# Fitting a helical minibinder to a Burkholderia adhesin anchor

The surface this binder covers is a stretch of β-strands set with leucine, valine and phenylalanine side chains, along with glycines, alanines and a glutamine. It belongs to a Burkholderia protein containing the YadA-like C-terminal membrane anchor domain of trimeric autotransporter adhesins. The 71-residue minibinder lays its first and third helices against these strands.

Target sequence: MSVGSDTQQRQITNVAPGTQPTDAVNLQQLNSGMNNTLNQANNYTNSQVQSLRNNIDSVQKDSDGGAAAAMAVAGLPQPTRPGMNMVALASSVYRGQSGQALGLSRISENGRWVYKGAVTLNTRGAFGFVVGGGYQW

Starting binder sequence: SNFMDAVVATIEKVADSAIKNGVLVDDAYELKRKNREIKKKRDSVSDKEFMDELADLIPDFFTKLAEAAAQ

Co-folded model of the target and the binder:
Amino acid sequence: MSVGSDTQQRQITNVAPGTQPTDAVNLQQLNSGMNNTLNQANNYTNSQVQSLRNNIDSVQKDSDGGAAAAMAVAGLPQPTRPGMNMVALASSVYRGQSGQALGLSRISENGRWVYKGAVTLNTRGAFGFVVGGGYQW
Amino acid sequence: SNFMDAVVATIEKVADSAIKNGVLVDDAYELKRKNREIKKKRDSVSDKEFMDELADLIPDFFTKLAEAAAQ
Repeated sequence: MSVGSDTQQRQITNVAPGTQPTDAVNLQQLNSGMNNTLNQANNYTNSQVQSLRNNIDSVQKDSDGGAAAAMAVAGLPQPTRPGMNMVALASSVYRGQSGQALGLSRISENGRWVYKGAVTLNTRGAFGFVVGGGYQW
Repeated sequence: SNFMDAVVATIEKVADSAIKNGVLVDDAYELKRKNREIKKKRDSVSDKEFMDELADLIPDFFTKLAEAAAQ
């Protein structure tokens, strides 16, 4: 059964909104359903994108804080004479984050070994610890 | 001196950060206690004696941090 032809298409007008599974759907129902689905999909997508942007920003700040802490450790001096101890402080700024380091270092009695330990703080609230040692001749 | 005061303040911050992060909490409270005892002596001891006491305080905590990191 056909309502029209290839050259004479026909509309079906005065169609009530479908309510049963086997009912026809009118154009107003289709447009409303499509717009609602599109709006829901857009809202979901926008919410997920915003959550990802917030996570990316947080990860970037954490990374910058880590770099700031490392820069602070790199700024710690160490003793220059055999048998000496040094308590040292350093501070850093990197991309809007700050780091602090507290270091303790020692040169051995014969001057050949250097030992170093440090803890770090940063503006992200991260805590770090590092140890190092060296031999010089 | 301002440096010695900064070291004492930084040790306090280190202990507080360790507590906040759940790292060596009991040892961090002990570090705070000992640091405060040394601070009270600031005016009654020489600068060398003061720094010696601070330098003796730190290695025990650092050793415990190293042991915890090896877990």

Every structure and outcome here is computed, and nothing is measured in an assay. Each trial makes its substitutions in the parent sequence, meaning the best design so far, and is judged against it. Residues named below with numbers above 71 are the target's, and the rest are the binder's.

## Trial 1

Does Thr10Trp/Leu65Ile compromise binding relative to the parent sequence?

Result: Yes, predicted binding is severely compromised.

Thr10, in the first helix, touches target Leu89, and tryptophan reaches further to Gln100, Ala101, Leu102 and Leu121. In the third helix, isoleucine gives up Leu65's hold on target Phe127 and Phe129. That loss may outweigh the new contacts, or the bulky ring may disturb the fit nearby. Neither substitution is kept.

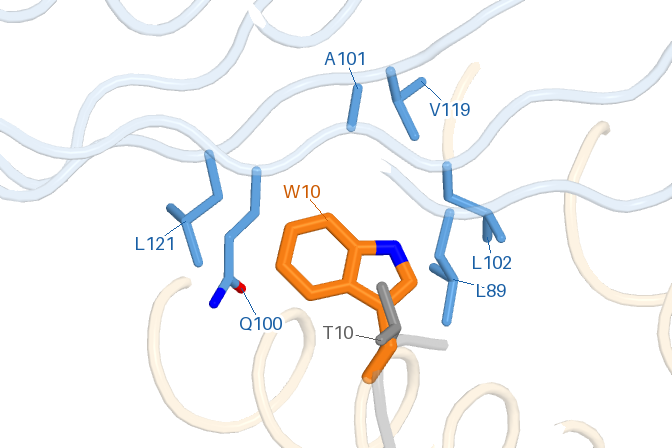
Thr10Trp, with the old side chain gray, the new one orange and target residues blue, including Leu89, Gln100, Leu102 and Leu121. Each close-up shows one of several predicted models, with close polar atoms joined by dashes; the text follows the consensus of the predictions, so the two can differ.

## Trial 2

What does Phe3Leu do to binding?

Result: It weakens predicted binding.

Phe3, near the start of the first helix, rests against target Leu89. Leucine only grazes that residue, and binder Met51 also loses touch with target Val87. Hydrophobicity alone seems insufficient here without the ring's reach, and Phe3 stays.

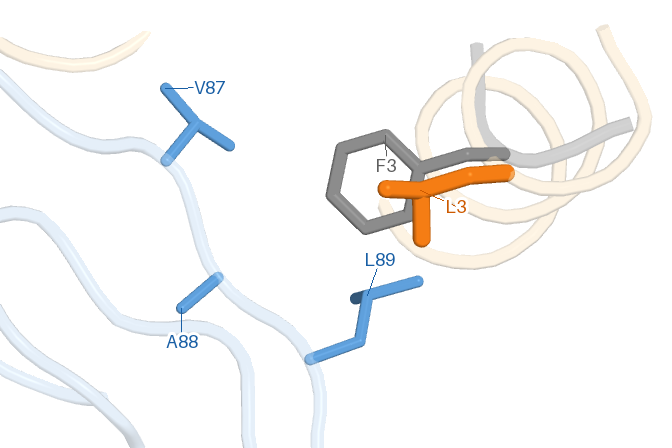
Phe3Leu beside target Val87, Ala88 and Leu89.

## Trial 3

Will the target be bound less tightly after Lys13Asp/Leu65Trp?

Result: Yes, it is predicted to be bound less tightly.

Lys13 lies against target Leu121, probably through the hydrocarbon part of its side chain, and the shorter aspartate hardly reaches it. Trp65 keeps Leu65's contact with target Phe127 but loses Phe129. Either change could account for the decline, and both are dropped.

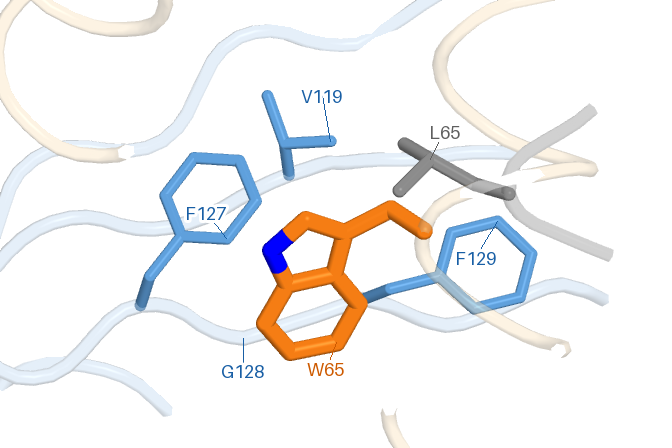
Leu65Trp near target Val119, Phe127 and Phe129.

## Trial 4

True or false: Ile58Val would cost the binder some of its binding.

Result: True, some predicted binding is lost.

Ile58, in the third helix, sits against target Val87 and Leu104. Valine, one carbon smaller, makes no lasting contact with the target, which suggests that it is too short to span the gap. The parent sequence keeps isoleucine.

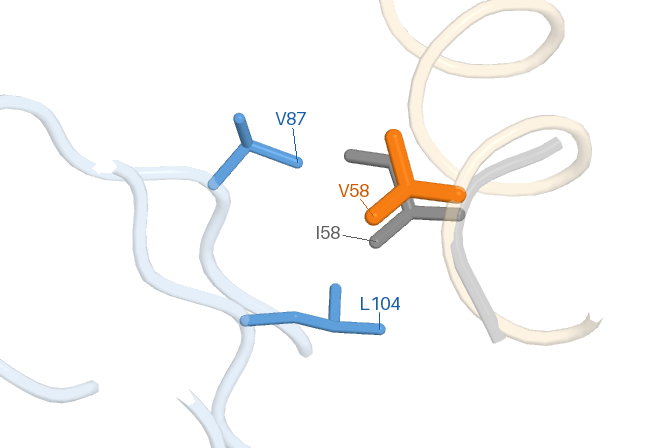
Ile58Val with target Val87 and Leu104.

## Trial 5

What consequence does Met4Pro/Leu24Ser have for binding?

Result: Predicted binding becomes much stronger.

Neither position 4, in the first helix, nor position 24, in the following loop, has a steady target contact before or after. The gains appear elsewhere: binder Asn21 and Val23 settle against target Phe127, and Ile58 reaches target Leu102.

The effect is presumably indirect. Proline can suit a helix's first turn, and serine can cap a helix or reshape a loop, but this trial cannot separate the two. Both substitutions enter the parent sequence.

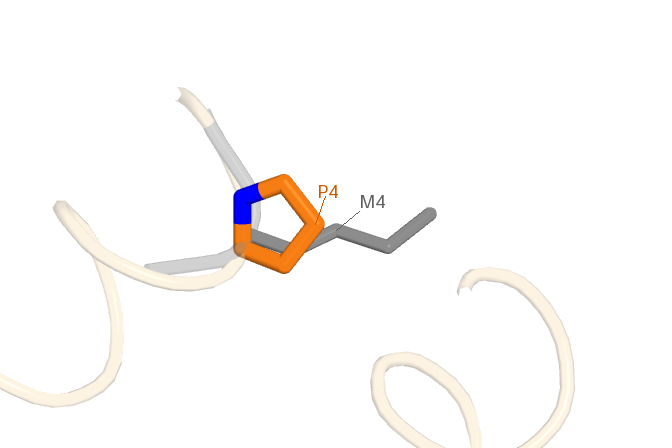
Met4Pro, with no target residue close enough to be drawn.

## Trial 6

Does Pro59Leu compromise binding relative to the parent sequence?

Result: No, it is a predicted improvement.

Both proline and leucine touch target Leu104, and binder Phe3 now also meets target Val87. Proline within a helix lacks a backbone hydrogen bond, so leucine may steady the third helix while offering a larger hydrophobic surface. Leu59 is carried forward.

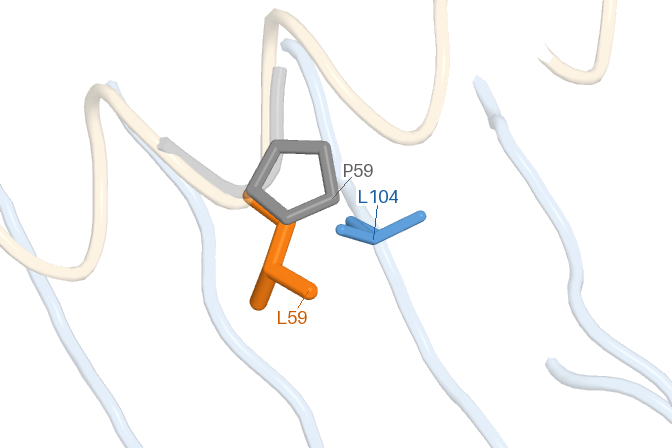
Pro59Leu next to target Leu104.

## Trial 7

What does Ile58Thr/Leu65Phe do to binding?

Result: It weakens modelled binding.

Threonine retains Ile58's contacts with target Leu102 and Leu104 but loses Val87. Phe65 meets target Phe127 and Phe129, just as leucine does. A smaller, polar residue in a hydrophobic patch is a plausible cause, consistent with Ile58Val, though the new ring may contribute. The parent sequence stands.

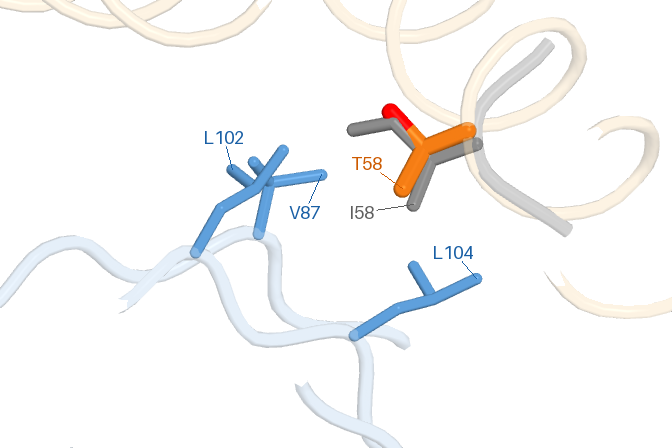
Ile58Thr among target Val87, Leu102 and Leu104.

## Trial 8

Will the target be bound less tightly after Thr10Met/Phe62Met?

Result: No, it is expected to be bound about as tightly.

Met10 keeps target Leu89 and adds Gln100, Ala101, Leu102 and Leu121. In the third helix, Met62 covers the same target residues as Phe62: Leu104, Gly117, Ala118, Val119 and Phe129. A long, flexible side chain may stand in for the ring, or a gain at one position may offset a loss at the other. Neither is adopted.

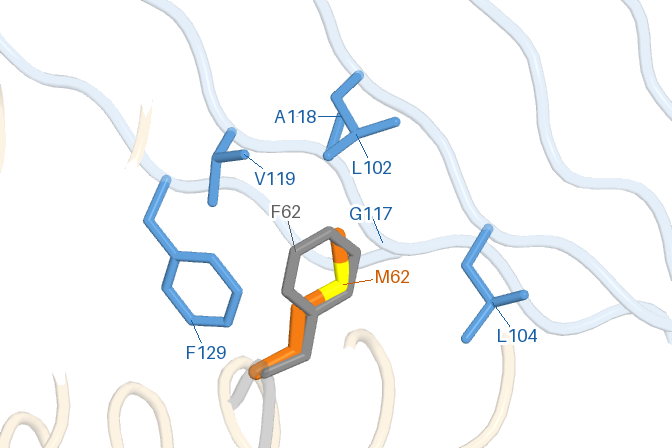
Phe62Met with target Leu104, Gly117, Ala118, Val119 and Phe129.

## Trial 9

True or false: Ala66Ser would cost the binder some of its binding.

Result: False; predicted binding is essentially retained.

Ala66, late in the third helix, rests on target Phe129, while serine only brushes Phe129 and Val131. This small contact seems to contribute little. With nothing gained, alanine stays.

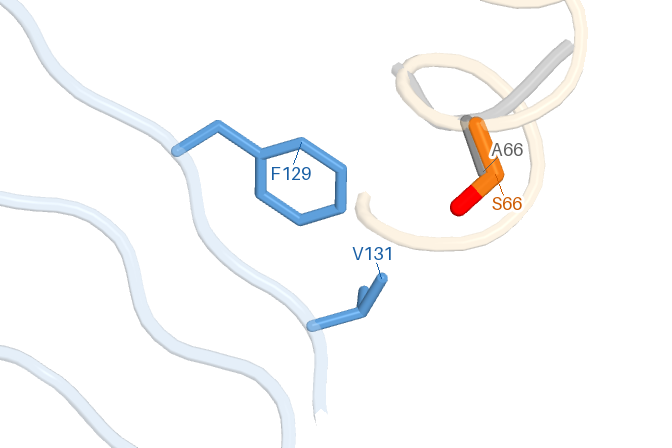
Ala66Ser near target Phe129 and Val131.

## Trial 10

What consequence does Ala55Asp have for binding?

Result: None of note; computed binding is about the same.

Ala55 lightly touches target Val87 and Leu104. Aspartate presses against Val87 and forms a salt bridge with target Arg106. The cost of stripping water from the charges may cancel their attraction. The substitution is not kept.

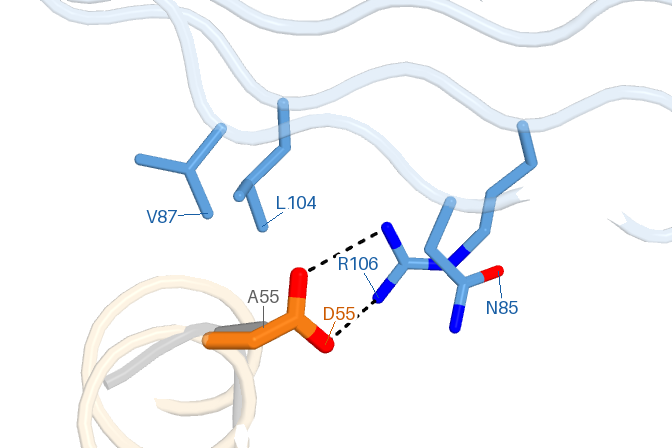
Ala55Asp with target Asn85, Val87, Leu104 and Arg106.

## Trial 11

Does Phe3Val/Phe62Val compromise binding relative to the parent sequence?

Result: Yes, it compromises predicted binding.

Val3 loses Phe3's contacts with target Val87, Ala88 and Leu89. Val62 merely skims target Gly117, Val119 and Val131, giving up Leu104 and Phe129. Valine appears too small to replace these rings, although each position's share of the loss is unknown. Both phenylalanines remain.

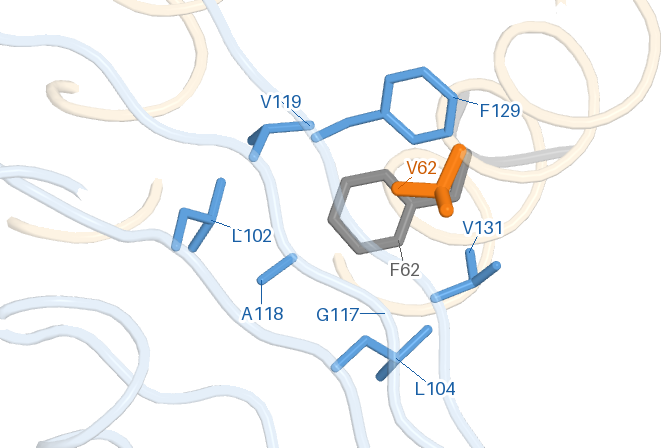
Phe62Val facing target Leu104, Gly117, Val119, Phe129 and Val131.

## Trial 12

What does Val14Lys/Asn21Met do to binding?

Result: It is predicted to weaken binding.

Val14, in the first helix, touches target Val119. Lysine adds Leu102, Thr120, Leu121 and Phe127, plus a hydrogen bond to Gln100. Met21 stays against target Phe127 but loses Asn21's hydrogen bond to the backbone of target Gly125, and binder Val23 leaves Phe127. The missing bond, or a charge among hydrophobic side chains, could outweigh the additions. Both substitutions are discarded.

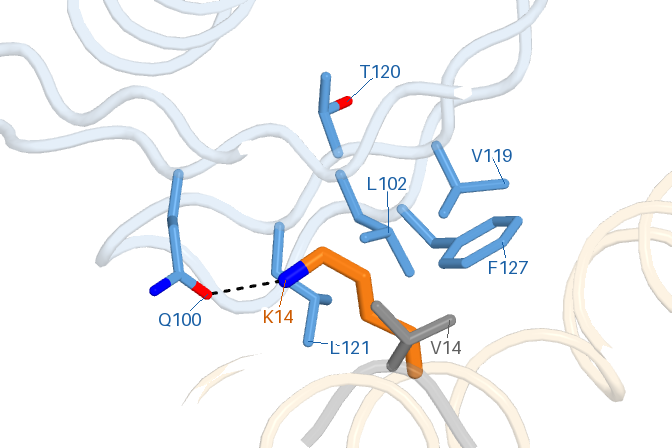
Val14Lys among target Gln100, Leu102, Val119, Leu121 and Phe127.

## Trial 13

Will the target be bound less tightly after Phe3Asp/Val14Thr?

Result: Yes, it is predicted to be bound far less tightly.

Where Phe3 covers target Val87, Ala88 and Leu89, aspartate scarcely reaches Leu89. Thr14 keeps target Val119 and adds Leu121 and Phe127, but binder Asn21 loses its bond to target Gly125, and Val23 again leaves Phe127. Both substitutions bring polar groups to a hydrophobic surface, a likely reason for the drop. The parent sequence is unchanged.

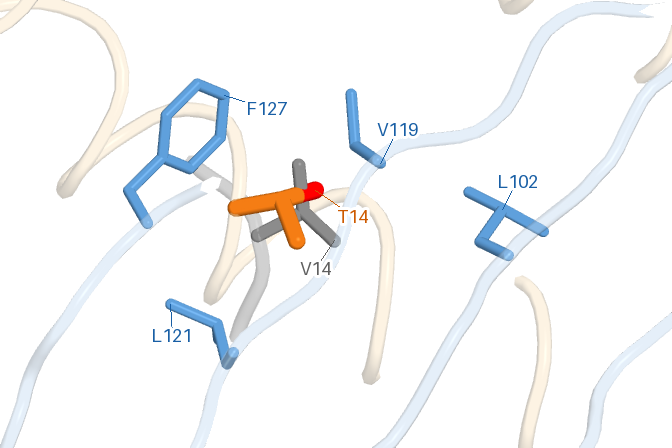
Val14Thr beside target Leu102, Val119, Leu121 and Phe127.

## Trial 14

True or false: Thr10Arg would cost the binder some of its binding.

Result: False; modelled binding stays about level.

Arginine keeps the contact with target Leu89, lies along Gln100, and hydrogen bonds to Gln100 and the backbone of Ala90 and Ala101. These bonds may only repay the cost of displacing water and immobilizing a long side chain. Thr10 is retained.

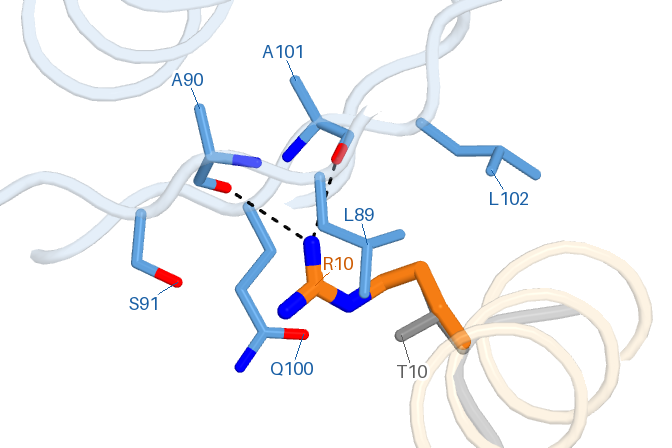
Thr10Arg with target Leu89, Ala90, Gln100 and Ala101.

## Trial 15

What consequence does Pro4Met/Ile58Leu have for binding?

Result: Little or none; predicted binding is about the same.

The restored Met4, like proline, makes no steady contact with the target. Leu58 keeps target Val87 and Leu102 but lets go of Leu104. Unless the two changes offset each other, Pro4 is dispensable, which points toward Leu24Ser as the source of the gain in trial 5. The parent sequence stays as it is.

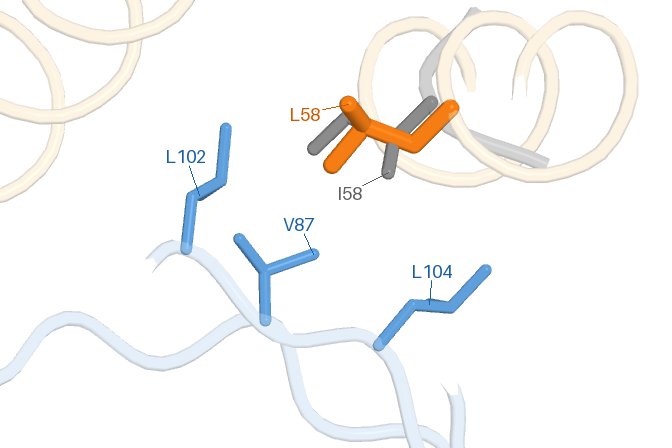
Ile58Leu beside target Val87, Leu102 and Leu104.

## Trial 16

Does Phe3Val/Val14Arg compromise binding relative to the parent sequence?

Result: Yes, predicted binding falls sharply.

In the parent sequence, Phe3 covers target Val87 through Leu89, and Val14 meets Val119. The variant cannot be placed reliably on the target, so its contacts offer no explanation. Removing a ring and adding a bulky charge could each do harm, and neither substitution is kept.

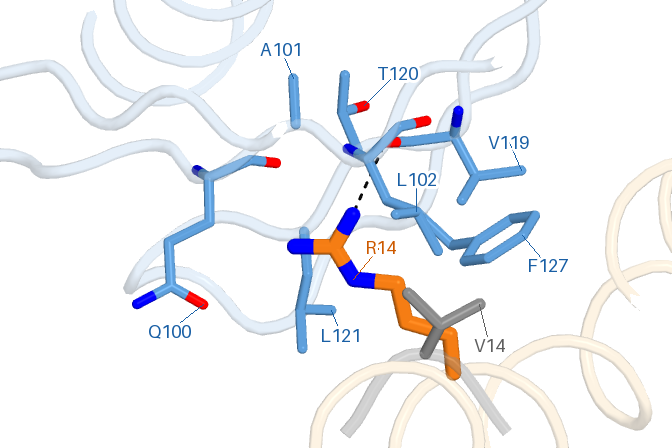
Val14Arg with target Gln100, Leu102, Val119, Leu121 and Phe127.

## Trial 17

What does Ile58Leu alone do to binding?

Result: Nothing notable; predicted binding holds steady.

Leucine again keeps target Val87 and Leu102 while losing Leu104, and binder Thr10 gains Leu102. A hydrophobic residue of isoleucine's size seems to suffice, whatever its branching. The similar outcome with Met4 in trial 15 strengthens the inference that Ser24 matters more than Pro4. Ile58 stays.

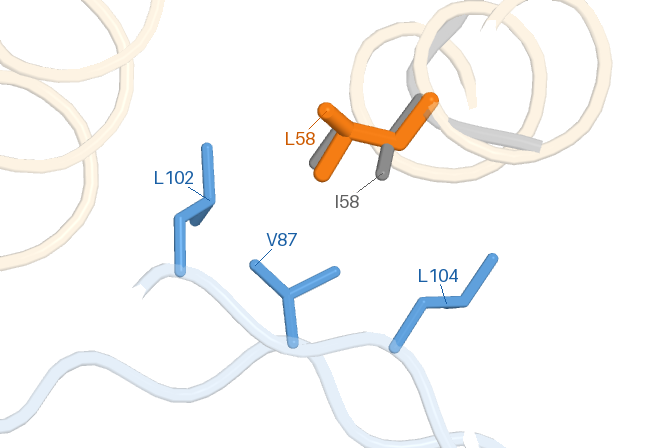
Ile58Leu facing target Val87, Leu102 and Leu104.

## Trial 18

Will the target be bound less tightly after Val25Thr?

Result: No, about equally tightly in the prediction.

Position 25 lies in the second helix, where neither valine nor threonine keeps contact with the target. Binder Val14 picks up target Phe127 without evident benefit. A swap of similar shapes away from the interface seems to be tolerated, but it is not carried forward.

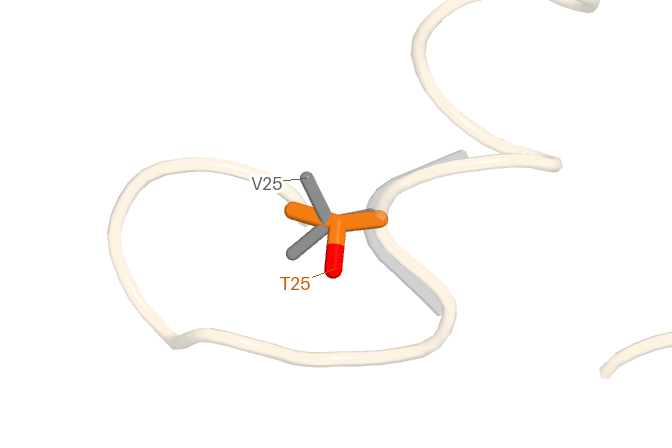
Val25Thr, with no target residue near enough to be shown.

## The final design

The best design overall carries Met4Pro/Leu24Ser/Pro59Leu. It is predicted to bind far better than the starting design, and its interface is modelled with confidence.

Final binder sequence: SNFPDAVVATIEKVADSAIKNGVSVDDAYELKRKNREIKKKRDSVSDKEFMDELADLILDFFTKLAEAAAQ

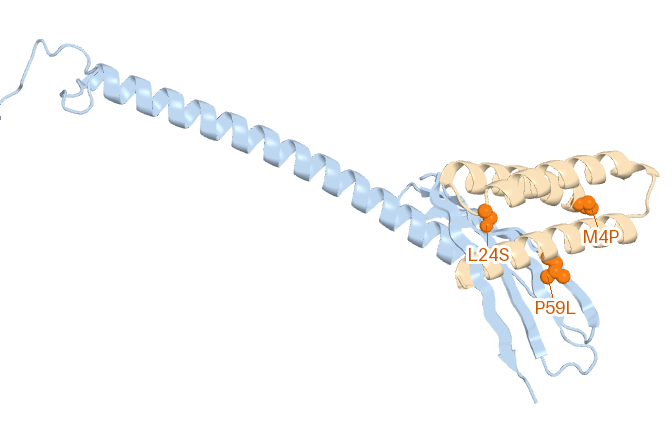
The whole final complex, with the target pale blue, the binder pale orange and the side chains of Met4Pro/Leu24Ser/Pro59Leu as orange spheres.

## What this target wants from a binder

The predictions favor hydrophobic side chains long enough to reach the strands. In the first helix, that means phenylalanine at position 3 over target Val87 through Leu89, supported by Val7. Further along, binder Lys13, Val14 and Ala18 meet target Leu121, Val119 and Phe127, respectively.

In the third helix, they favor isoleucine or leucine at 58, leucine over proline at 59, and a large hydrophobic residue at 62, either phenylalanine or possibly methionine. Leu65, against target Phe127 and Phe129, looks worth keeping, though its replacements all come paired with other substitutions.

Around the loop, the favored arrangement has binder Asn21 bonded to the backbone of target Gly125 and Val23 against target Phe127, with Ser24 probably helping indirectly.

The predictions argue against smaller side chains at 3 and 58. Less certainly, because the evidence comes from paired substitutions, they disfavor valine at 62 and polar or charged residues at 14. Extra contacts alone are no guarantee: neither new hydrogen bonds from position 10 nor a salt bridge from position 55 notably improves predicted binding.